Side-chain replacements in an antibody Fv modelled against a glutaredoxin family protein

The target is a glutaredoxin family protein from Gammaproteobacteria.

Target sequence: MLPESHDRSRICVYTRPGCHLCELLIDELLPLIRGRLDLEVLNIDTRPDWTEKYGMRIPVVEYAGQTLCQYHLDAAAIRSVLRNLPGSQARRNVYTSPRL

Starting heavy chain (HC) and light chain (LC), each numbered sequentially: VH: QVQLVQSGSEVKKPGASVKVSCKASGYTSEYVVYSWVRQAPGQGLEWMGWILVYFGLTKYGNNLQGRVTVTTDTSTATAYMEVRSLTSDDTAVYYCARSTDGFFSPDIDVWGQGTLVTVSS VL: DVVMTQSPLSLPVTLGQPASISCRSSQSLLDYFGEAKLNWFQQRPGQSPRRLIYKASSLQSGVPDRFSGSGSGTTFTLKISRVEAEDVGIYYCMQDRHYLYTFGQGTKVEIK

The two are predicted to dock like this:
């Protein structure tokens, strides 16, 4: 099942089992998004179209259908997404847990 | 079918540097990860660090105190490990290792023969 | 750092009998797909280490099936169903889930 390109509540990482660079990126990403976005970790080998699109590019971080970064985490891009989440500025200091 | 052949043993004085080479033969790619592991006489294995060849990205063990540099030369399929400011505690066999195949895999299922570095005054 | 603790550190064995080595990690070794990133290596006298087991229970190609691995999370076991003379050496567990990668202390296997 493909992540919805319009879903603003989750962030996707395209990976493969055994990908060390992917594990490092996800380990850095989780603390930044915890309580703010749901993480979806996707195995590209479960779908031929993902293997073709992402196989030489993993890890790839996508949000709302857009690539935010690949290979290495771009923490500034992640923080920009978090800053612009719906309602975030109107509810400063309000904890929103999308799914824990 | 990948083989890793390391440079020969070395005898060094305290304060010197040593650079060990590790040449791969057989299948290789730009996506490989080389790891370095050492073993002091009568002791266990200690992870020293690795290099992700494609990005030149390195990670090192905390107990090495910034004295280790790992590099590669992709034109010769050779990895290098240098230890600076040697002390007698650095006397060990130094191994390189990598995956048989590896799209950024840090697996160490292929090992070099080891290089003995002896540090004595 | 993840501490890997092996037991026993010395294991005298009898030819033809089973042997068992345990390894415990200070943190869970499960990856994001639920697989344990735990490896077992054998180092015969005077030789480089070789991998026997990866992902806690997967047998490396070319390794005899008398070797098996089990466990999950933080507790792992390497078993030799029938010890042979060539099995003498030092056995190490290693975790590759968390940077920095770490080895257990080693278990020396000797024939009694």
């Amino acid at each position: 099942m493909l992540p919805e390109s319009h879903d603003r509540s989750r962030i996707c990482v395209y990976t493969r089992p055994g990908c060390h660079l992917c594990e490092l990126l996800i380990d850095e990403l989780l603390p930044l998004i915890r309580g703010r976005l749901d993480l979806e970790v996707l195995n590209i080998d479960t779908r031929p179209d993902w293997t073709e699109k992402y196989g030489m590019r993993i890890p790839v971080v996508e949000y709302a259908g857009q690539t935010l970064c690949q290979y290495h985490l771009d923490a500034a891009a992640i923080r920009s997404v978090l800053r612009n989440l719906p309602g975030s500025q109107a509810r400063r200091n309000v904890y929103t847990s999308p799914r824990l | 079918q990948v083989q890793l052949v390391q440079s020969g043993s070395e005898v060094k004085k305290p304060g010197a540097s040593v650079k060990v080479s590790c040449k791969a033969s057989g299948y290789t790619s730009e996506y490989v990860v080389y790891s370095w592991v050492r073993q002091a006489p009568g002791q266990g294995l200690e992870w020293m660090g690795w290099i992700l060849v494609y990005f030149g990205l390195t990670k090192y063990g905390n107990n090495l105190q910034g004295r280790v540099t790992v590099t590669t030369d992709t034109s010769t399929a050779t990895a290098y490990m240098e230890v600076r400011s040697l002390t007698s505690d650095d006397t060990a066999v130094y191994y390189c290792a990598r995956s048989t195949d590896g799209f950024f895999s840090p697996d160490i299922d292929v090992w070099g023969q080891g290089t003995l570095v002896t540090v004595s005054s | 750092d993840v501490v890997m603790t092996q037991s026993p550190l010395s294991l005298p064995v009898t030819l033809g009998q089973p042997a068992s080595i345990s390894c415990r990690s200070s943190q869970s070794l499960l990856d994001y797909f639920g697989e344990a990133k735990l490896n077992w290596f054998q180092q015969r006298p005077g030789q480089s280490p070789r991998r026997l087991i990866y992902k806690a229970s997967s047998l490396q190609s070319g390794v005899p099936d008398r070797f098996s691995g089990s466990g999950s999370g933080t507790t792992f076991t390497l078993k030799i169903s029938r010890v042979e003379a060539e099995d003498v050496g030092i056995y190490y567990c290693m975790q590759d889930r968390h940077y920095l990668y770490t080895f257990g202390q080693g278990t020396k296997v000797e024939i009694k």

Every structure and outcome described here is a computed prediction, and none comes from an experiment.

The first design changes LC phenylalanine 33 to valine. This CDR-L1 ring lies against Pro17, Val41 and Asn43 of the target. Predicted binding is greatly reduced, and the replacement is dropped. No reliable pose emerges for the variant, so its contacts are unknown; valine is probably too short to cover the surface that the ring spans.

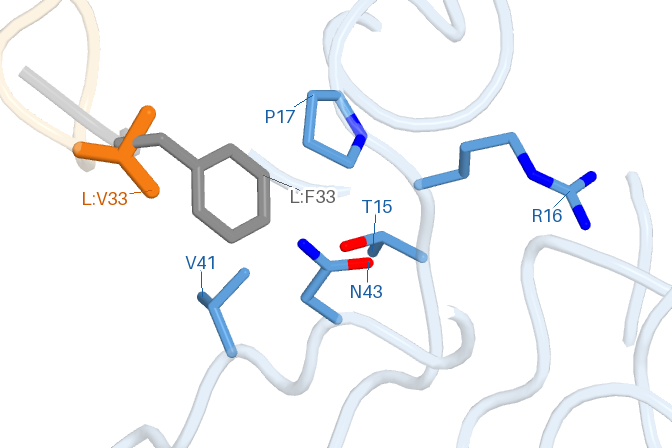
LC phenylalanine 33 to valine, laid onto the parent pose near target Pro17, Val41 and Asn43, with the old side chain gray, the new one orange and target residues blue. Throughout, dashed lines are the polar contacts of just the one model drawn; the text goes by what most predictions agree on, which may be fewer bonds.

In the same loop, LC glutamate 35, which has no consistent contact with the target, is changed to tyrosine. The design scores above the starting sequence and becomes the parent sequence for subsequent work. The new ring rests on target Pro17, and LC Tyr32 picks up target Tyr95. Aromatic faces pair well with proline rings, which plausibly explains the gain.

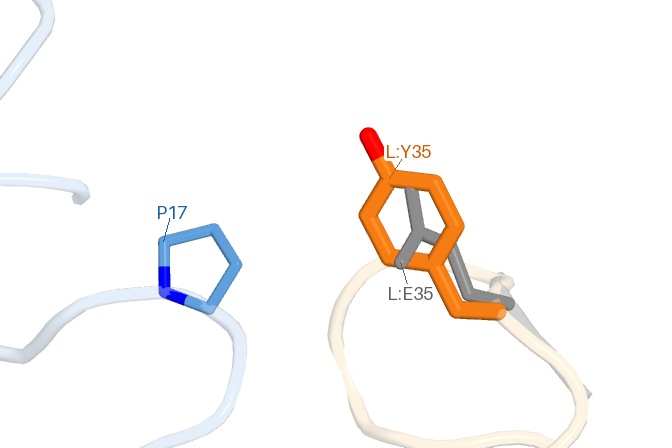
LC glutamate 35 to tyrosine, with target Pro17.

Next, HC phenylalanine 104 in CDR-H3 is changed to glycine. In the current parent, its ring has no lasting hold on the target. Predicted binding is improved, and the glycine is kept. It makes no steady contact either, but HC Asp101 now hydrogen bonds to the backbone of target His20, while HC Trp50 leaves His20 and LC Tyr32 leaves target Tyr95. Removing the bulk may let the loop settle differently.

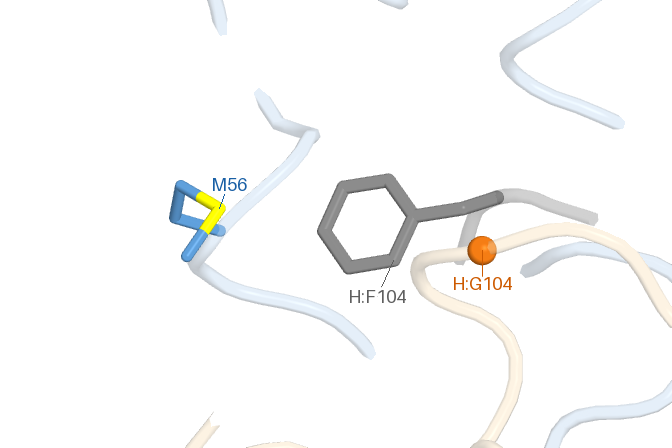
HC phenylalanine 104 to glycine, with target Met56.

Another design combines HC valine 33 to histidine with HC phenylalanine 103 to glutamine. The valine makes no regular contact, whereas the phenylalanine lies on target Met56 and Ile58. Predicted binding is essentially unchanged, so the parent stands. HC His33 finds no partner. HC Gln103 preserves the packing, hydrogen bonds to the backbone of target Ile58 and bonds through its own backbone to target Arg16. The site appears to accept a polar group, although the two replacements could offset each other.

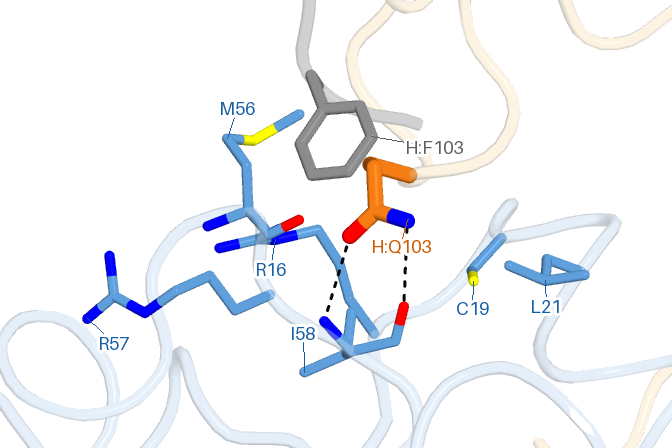
HC phenylalanine 103 to glutamine, with the old binder laid onto the new pose near target Arg16, Met56 and Ile58.

HC leucine 52, a CDR-H2 residue in contact with target Leu21, is then changed to serine. This design is predicted to bind worse and is set aside. Serine does not reach the target, and the hydrogen bonds from HC Asp101 and Gly102 to target His20 and Arg16 disappear. The nonpolar contact between the leucines may help position the neighbouring CDR-H3.

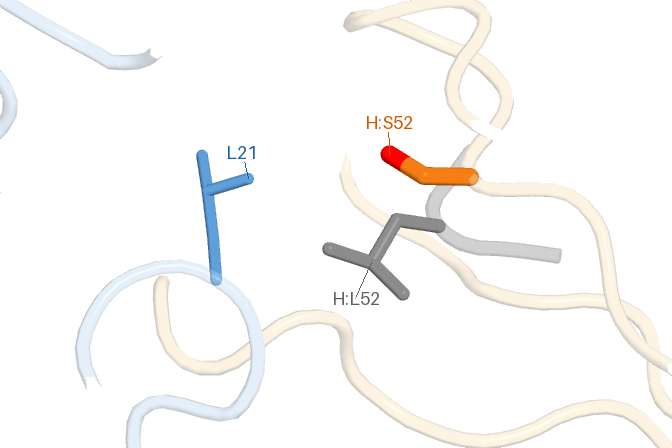
HC leucine 52 to serine, with target Leu21.

LC lysine 37 to serine alters a CDR-L1 residue that forms a salt bridge with target Glu23. The variant scores below the parent sequence, and lysine stays. Serine has no steady partner, the pose shifts, and LC Arg97 moves its salt bridge from target Asp27 to Glu23. This acidic helix face seems better served by two basic side chains than by one.

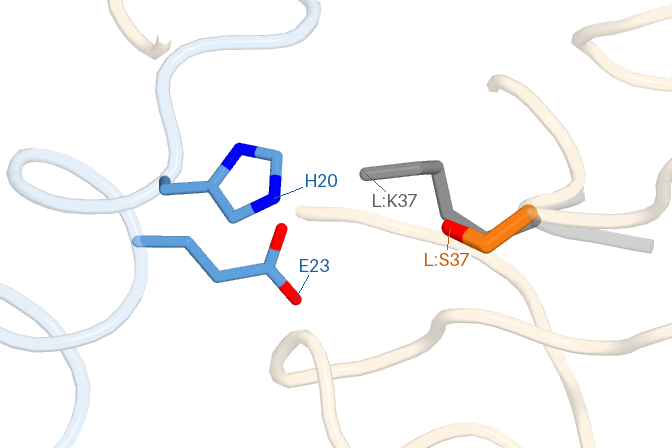
LC lysine 37 to serine, with target His20 and Glu23.

HC phenylalanine 103 to tyrosine is paired with LC leucine 100 to proline. The phenylalanine sits against target Met56 and Ile58, and the leucine, in CDR-L3, makes no stable contact. The pair is predicted to improve binding, and both pass into the parent sequence. HC Tyr103 retains the packing, adds target Cys19 and hydrogen bonds to the Ile58 backbone. HC Val33, Trp50 and Leu52 gather on target His20, although HC Asp101 loses a hydrogen bond there. LC Pro100 stays clear of the target but could act through loop shape, so this design cannot divide the credit.

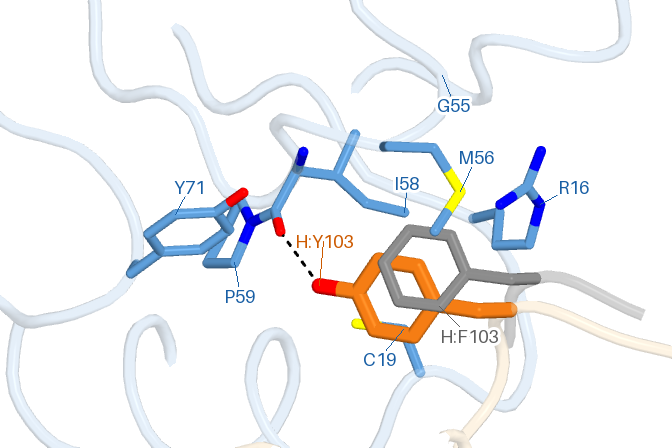
HC phenylalanine 103 to tyrosine, with target Cys19, Met56 and Ile58.

The following design takes HC tyrosine 103 to tryptophan and LC tyrosine 99 to methionine. The former holds target Cys19, Met56 and Ile58, and the latter covers target Leu24. Predicted binding is reduced, and neither is adopted. Tryptophan keeps only its packing on Ile58, without the hydrogen bond, and methionine merely grazes Leu24. Both sites lose contact, so either replacement could be responsible.

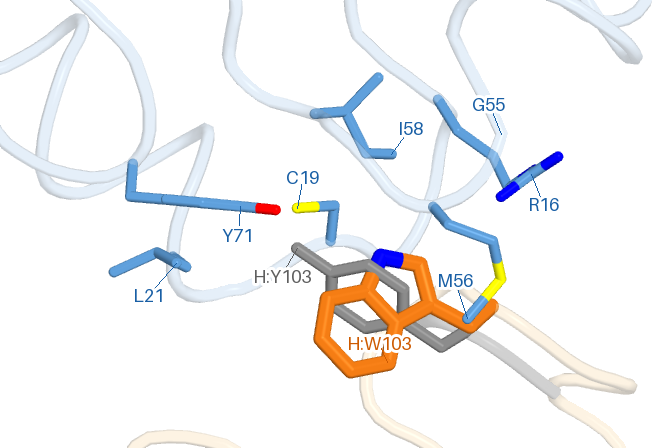
HC tyrosine 103 to tryptophan, with target Cys19, Met56 and Ile58.

LC tyrosine 101, which only brushes target His20 in this parent, is changed to leucine. The design scores about level with the parent sequence, which is retained. Leucine makes no steady contact. HC Asp101 gains packing and hydrogen bonds at His20 as HC Val33, Trp50 and Leu52 release it, an exchange that may roughly balance.

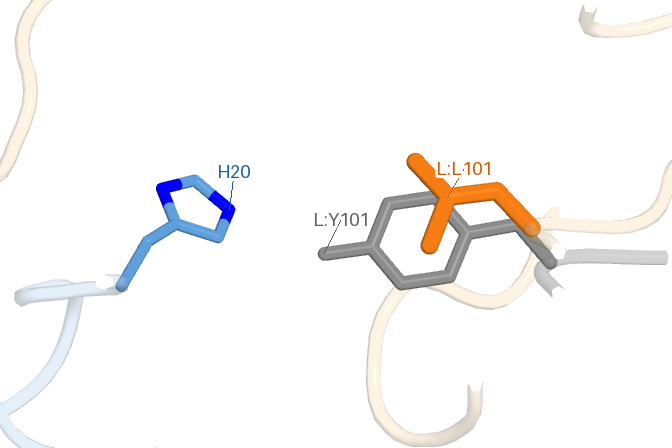
LC tyrosine 101 to leucine, with target His20.

HC lysine 59 to tyrosine is tested together with LC arginine 97 to tryptophan. The lysine lies along target Leu24, and the arginine forms a salt bridge with target Asp27. This combination is predicted to bind far worse and is discarded. HC Tyr59 still touches Leu24, while LC Trp97 lies against target Glu23 with no charge to complement it. HC Tyr103 also loses its hydrogen bond to target Ile58. The missing salt bridge is a likely contributor, but neither replacement is tested alone.

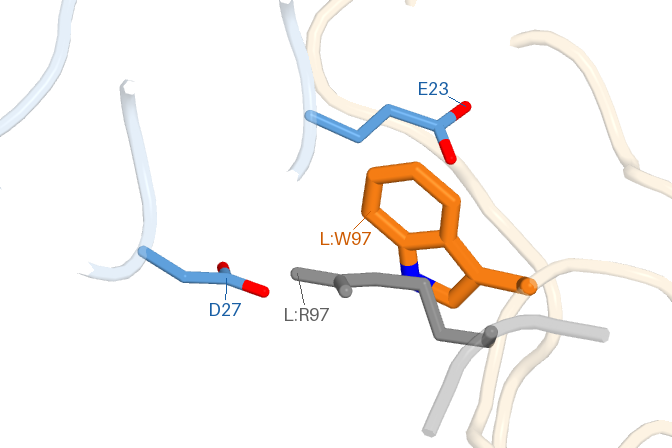
LC arginine 97 to tryptophan, with target Glu23 and Asp27.

In CDR-H3, HC glycine 102 to glutamine adds a side chain where the binder lightly touches target Arg16, Gly18 and Cys19. The replacement is predicted to impair binding and is not kept. Glutamine packs against Cys19 and target Ile58 and makes hydrogen bonds with Arg16 and the Ile58 backbone. However, HC Tyr31 loses target Met56, and HC Leu52 and Asp101 lose interactions with target His20. The added bulk may cost its neighbours more than it contributes.

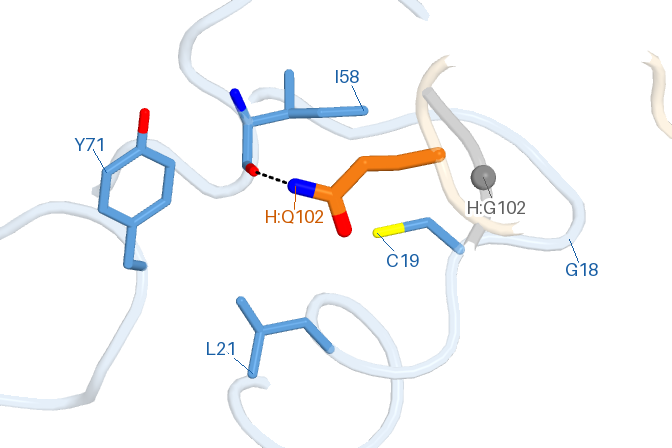
HC glycine 102 to glutamine, with target Gly18, Cys19 and Ile58.

LC tyrosine 32 is changed to leucine. The tyrosine spans target Ile26, Leu30 and Val41 and hydrogen bonds to target Asp27. Predicted binding falls, so tyrosine remains. Leucine reaches only Val41, and HC Trp50, Leu57 and Lys59 all come away from target Leu24. A nonpolar patch with an acidic rim apparently suits a broad ring with a hydroxyl tip.

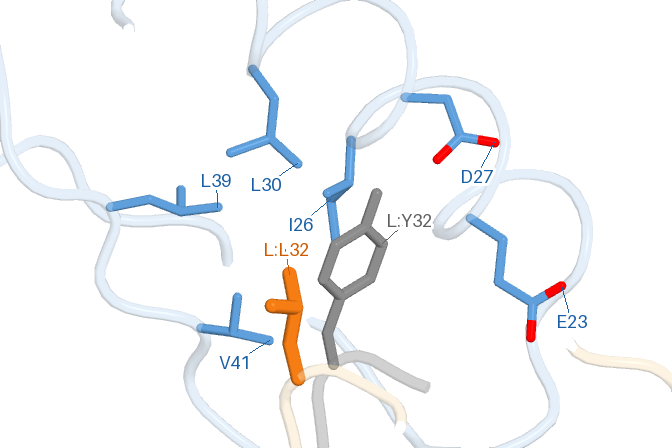
LC tyrosine 32 to leucine, with target Ile26, Asp27, Leu30 and Val41.

HC tyrosine 103 to phenylalanine removes the hydroxyl from a residue that contacts target Cys19, Met56 and Ile58 and bonds to the Ile58 backbone. The design scores below the parent sequence, which keeps its tyrosine. Phenylalanine lies on target Gly55 and Met56, having lost Cys19 and Ile58. Because LC Pro100 is still present, this comparison isolates the hydroxyl, which probably anchors the ring against the target backbone.

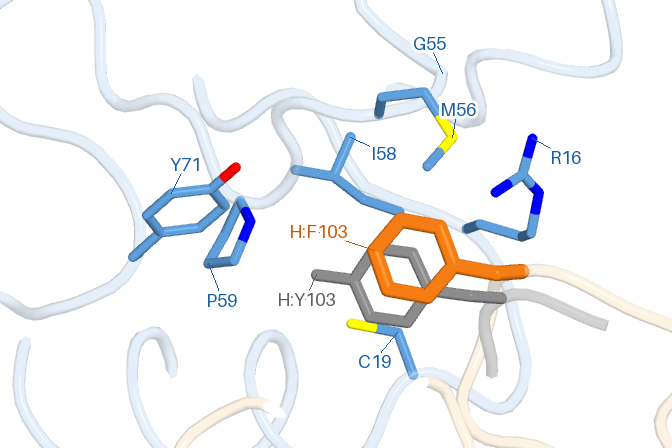
HC tyrosine 103 to phenylalanine, with target Cys19, Gly55, Met56 and Ile58.

A further design joins HC tyrosine 54 to arginine with LC phenylalanine 33 to tryptophan. The tyrosine, in CDR-H2, has no persistent contact; the phenylalanine covers target Thr15 to Pro17 and Val41 to Asn43. Predicted binding is improved, and both replacements are carried forward. HC Arg54 hydrogen bonds to target Tyr71. LC Trp33 hydrogen bonds to Thr15 and extends to target Cys22 and Glu23, giving up Leu42 and Asn43. LC Asp31 also no longer sits close to the like charge of Glu23. Any of these effects could help, and the two replacements cannot be credited separately.

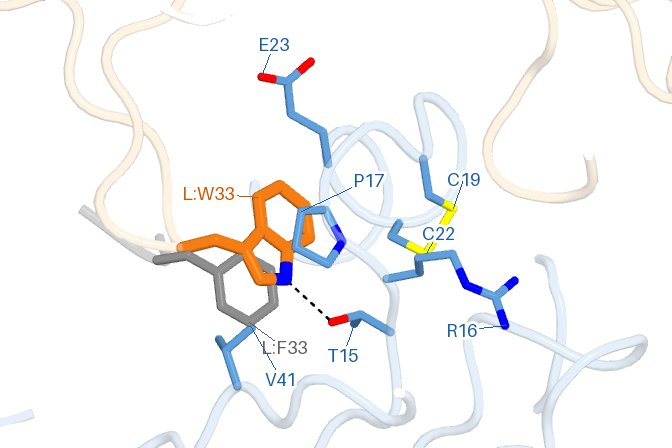
LC phenylalanine 33 to tryptophan, with target Thr15, Pro17, Cys22, Glu23 and Val41.

HC valine 33 to isoleucine lengthens a CDR-H1 side chain that now rests on target His20. Predicted binding is about the same, and valine is retained. Isoleucine makes the same contact, and LC Tyr101 gains a hydrogen bond to His20. The extra carbon seems to be tolerated without adding useful packing.

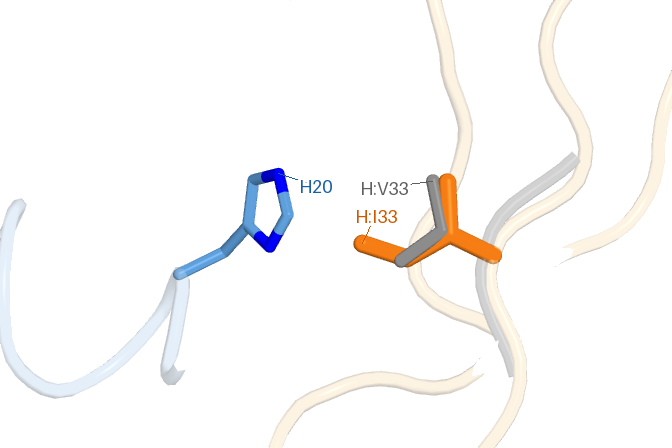
HC valine 33 to isoleucine, with target His20.

The best design carries Arg54, Tyr103 and Gly104 in the HC and Trp33, Tyr35 and Pro100 in the LC. It is predicted to bind far better than the starting sequence, and its interface is modelled with confidence.

Final sequence: VH: QVQLVQSGSEVKKPGASVKVSCKASGYTSEYVVYSWVRQAPGQGLEWMGWILVRFGLTKYGNNLQGRVTVTTDTSTATAYMEVRSLTSDDTAVYYCARSTDGYGSPDIDVWGQGTLVTVSS VL: DVVMTQSPLSLPVTLGQPASISCRSSQSLLDYWGYAKLNWFQQRPGQSPRRLIYKASSLQSGVPDRFSGSGSGTTFTLKISRVEAEDVGIYYCMQDRHYPYTFGQGTKVEIK

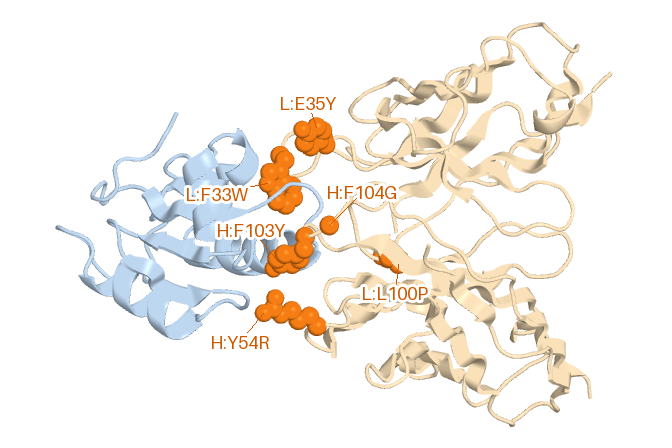
The final complex, with the target pale blue, the binder pale orange and side chains that differ from the start shown as orange spheres.

For this target, the predictions favor aromatic side chains in CDR-L1: a large ring at LC 33 over target Pro17 and Val41, tyrosine at LC 35 on Pro17, and tyrosine at LC 32 across target Ile26, Asp27 and Leu30. Basic residues at LC 37 and, less certainly, LC 97 suit the acidic face formed by target Glu23 and Asp27. In CDR-H3, the preference is for tyrosine at HC 103, packing on target Met56 and Ile58 and bonding to the Ile58 backbone, with glycine on either side. Leucine is favored over serine at HC 52, near target Leu21.

In the best model, HC Asp101 hydrogen bonds to target His20, HC Trp50 and LC Tyr99 cover target Leu24, and HC Arg54 and Phe55 meet target Tyr71, although none of these is tested alone. HC 33 and LC 101 tolerate the aliphatic replacements tried. The predictions argue against shrinking the CDR-L1 rings, stripping positive charge opposite the acidic helix, removing the HC Tyr103 hydroxyl or adding bulk beside it.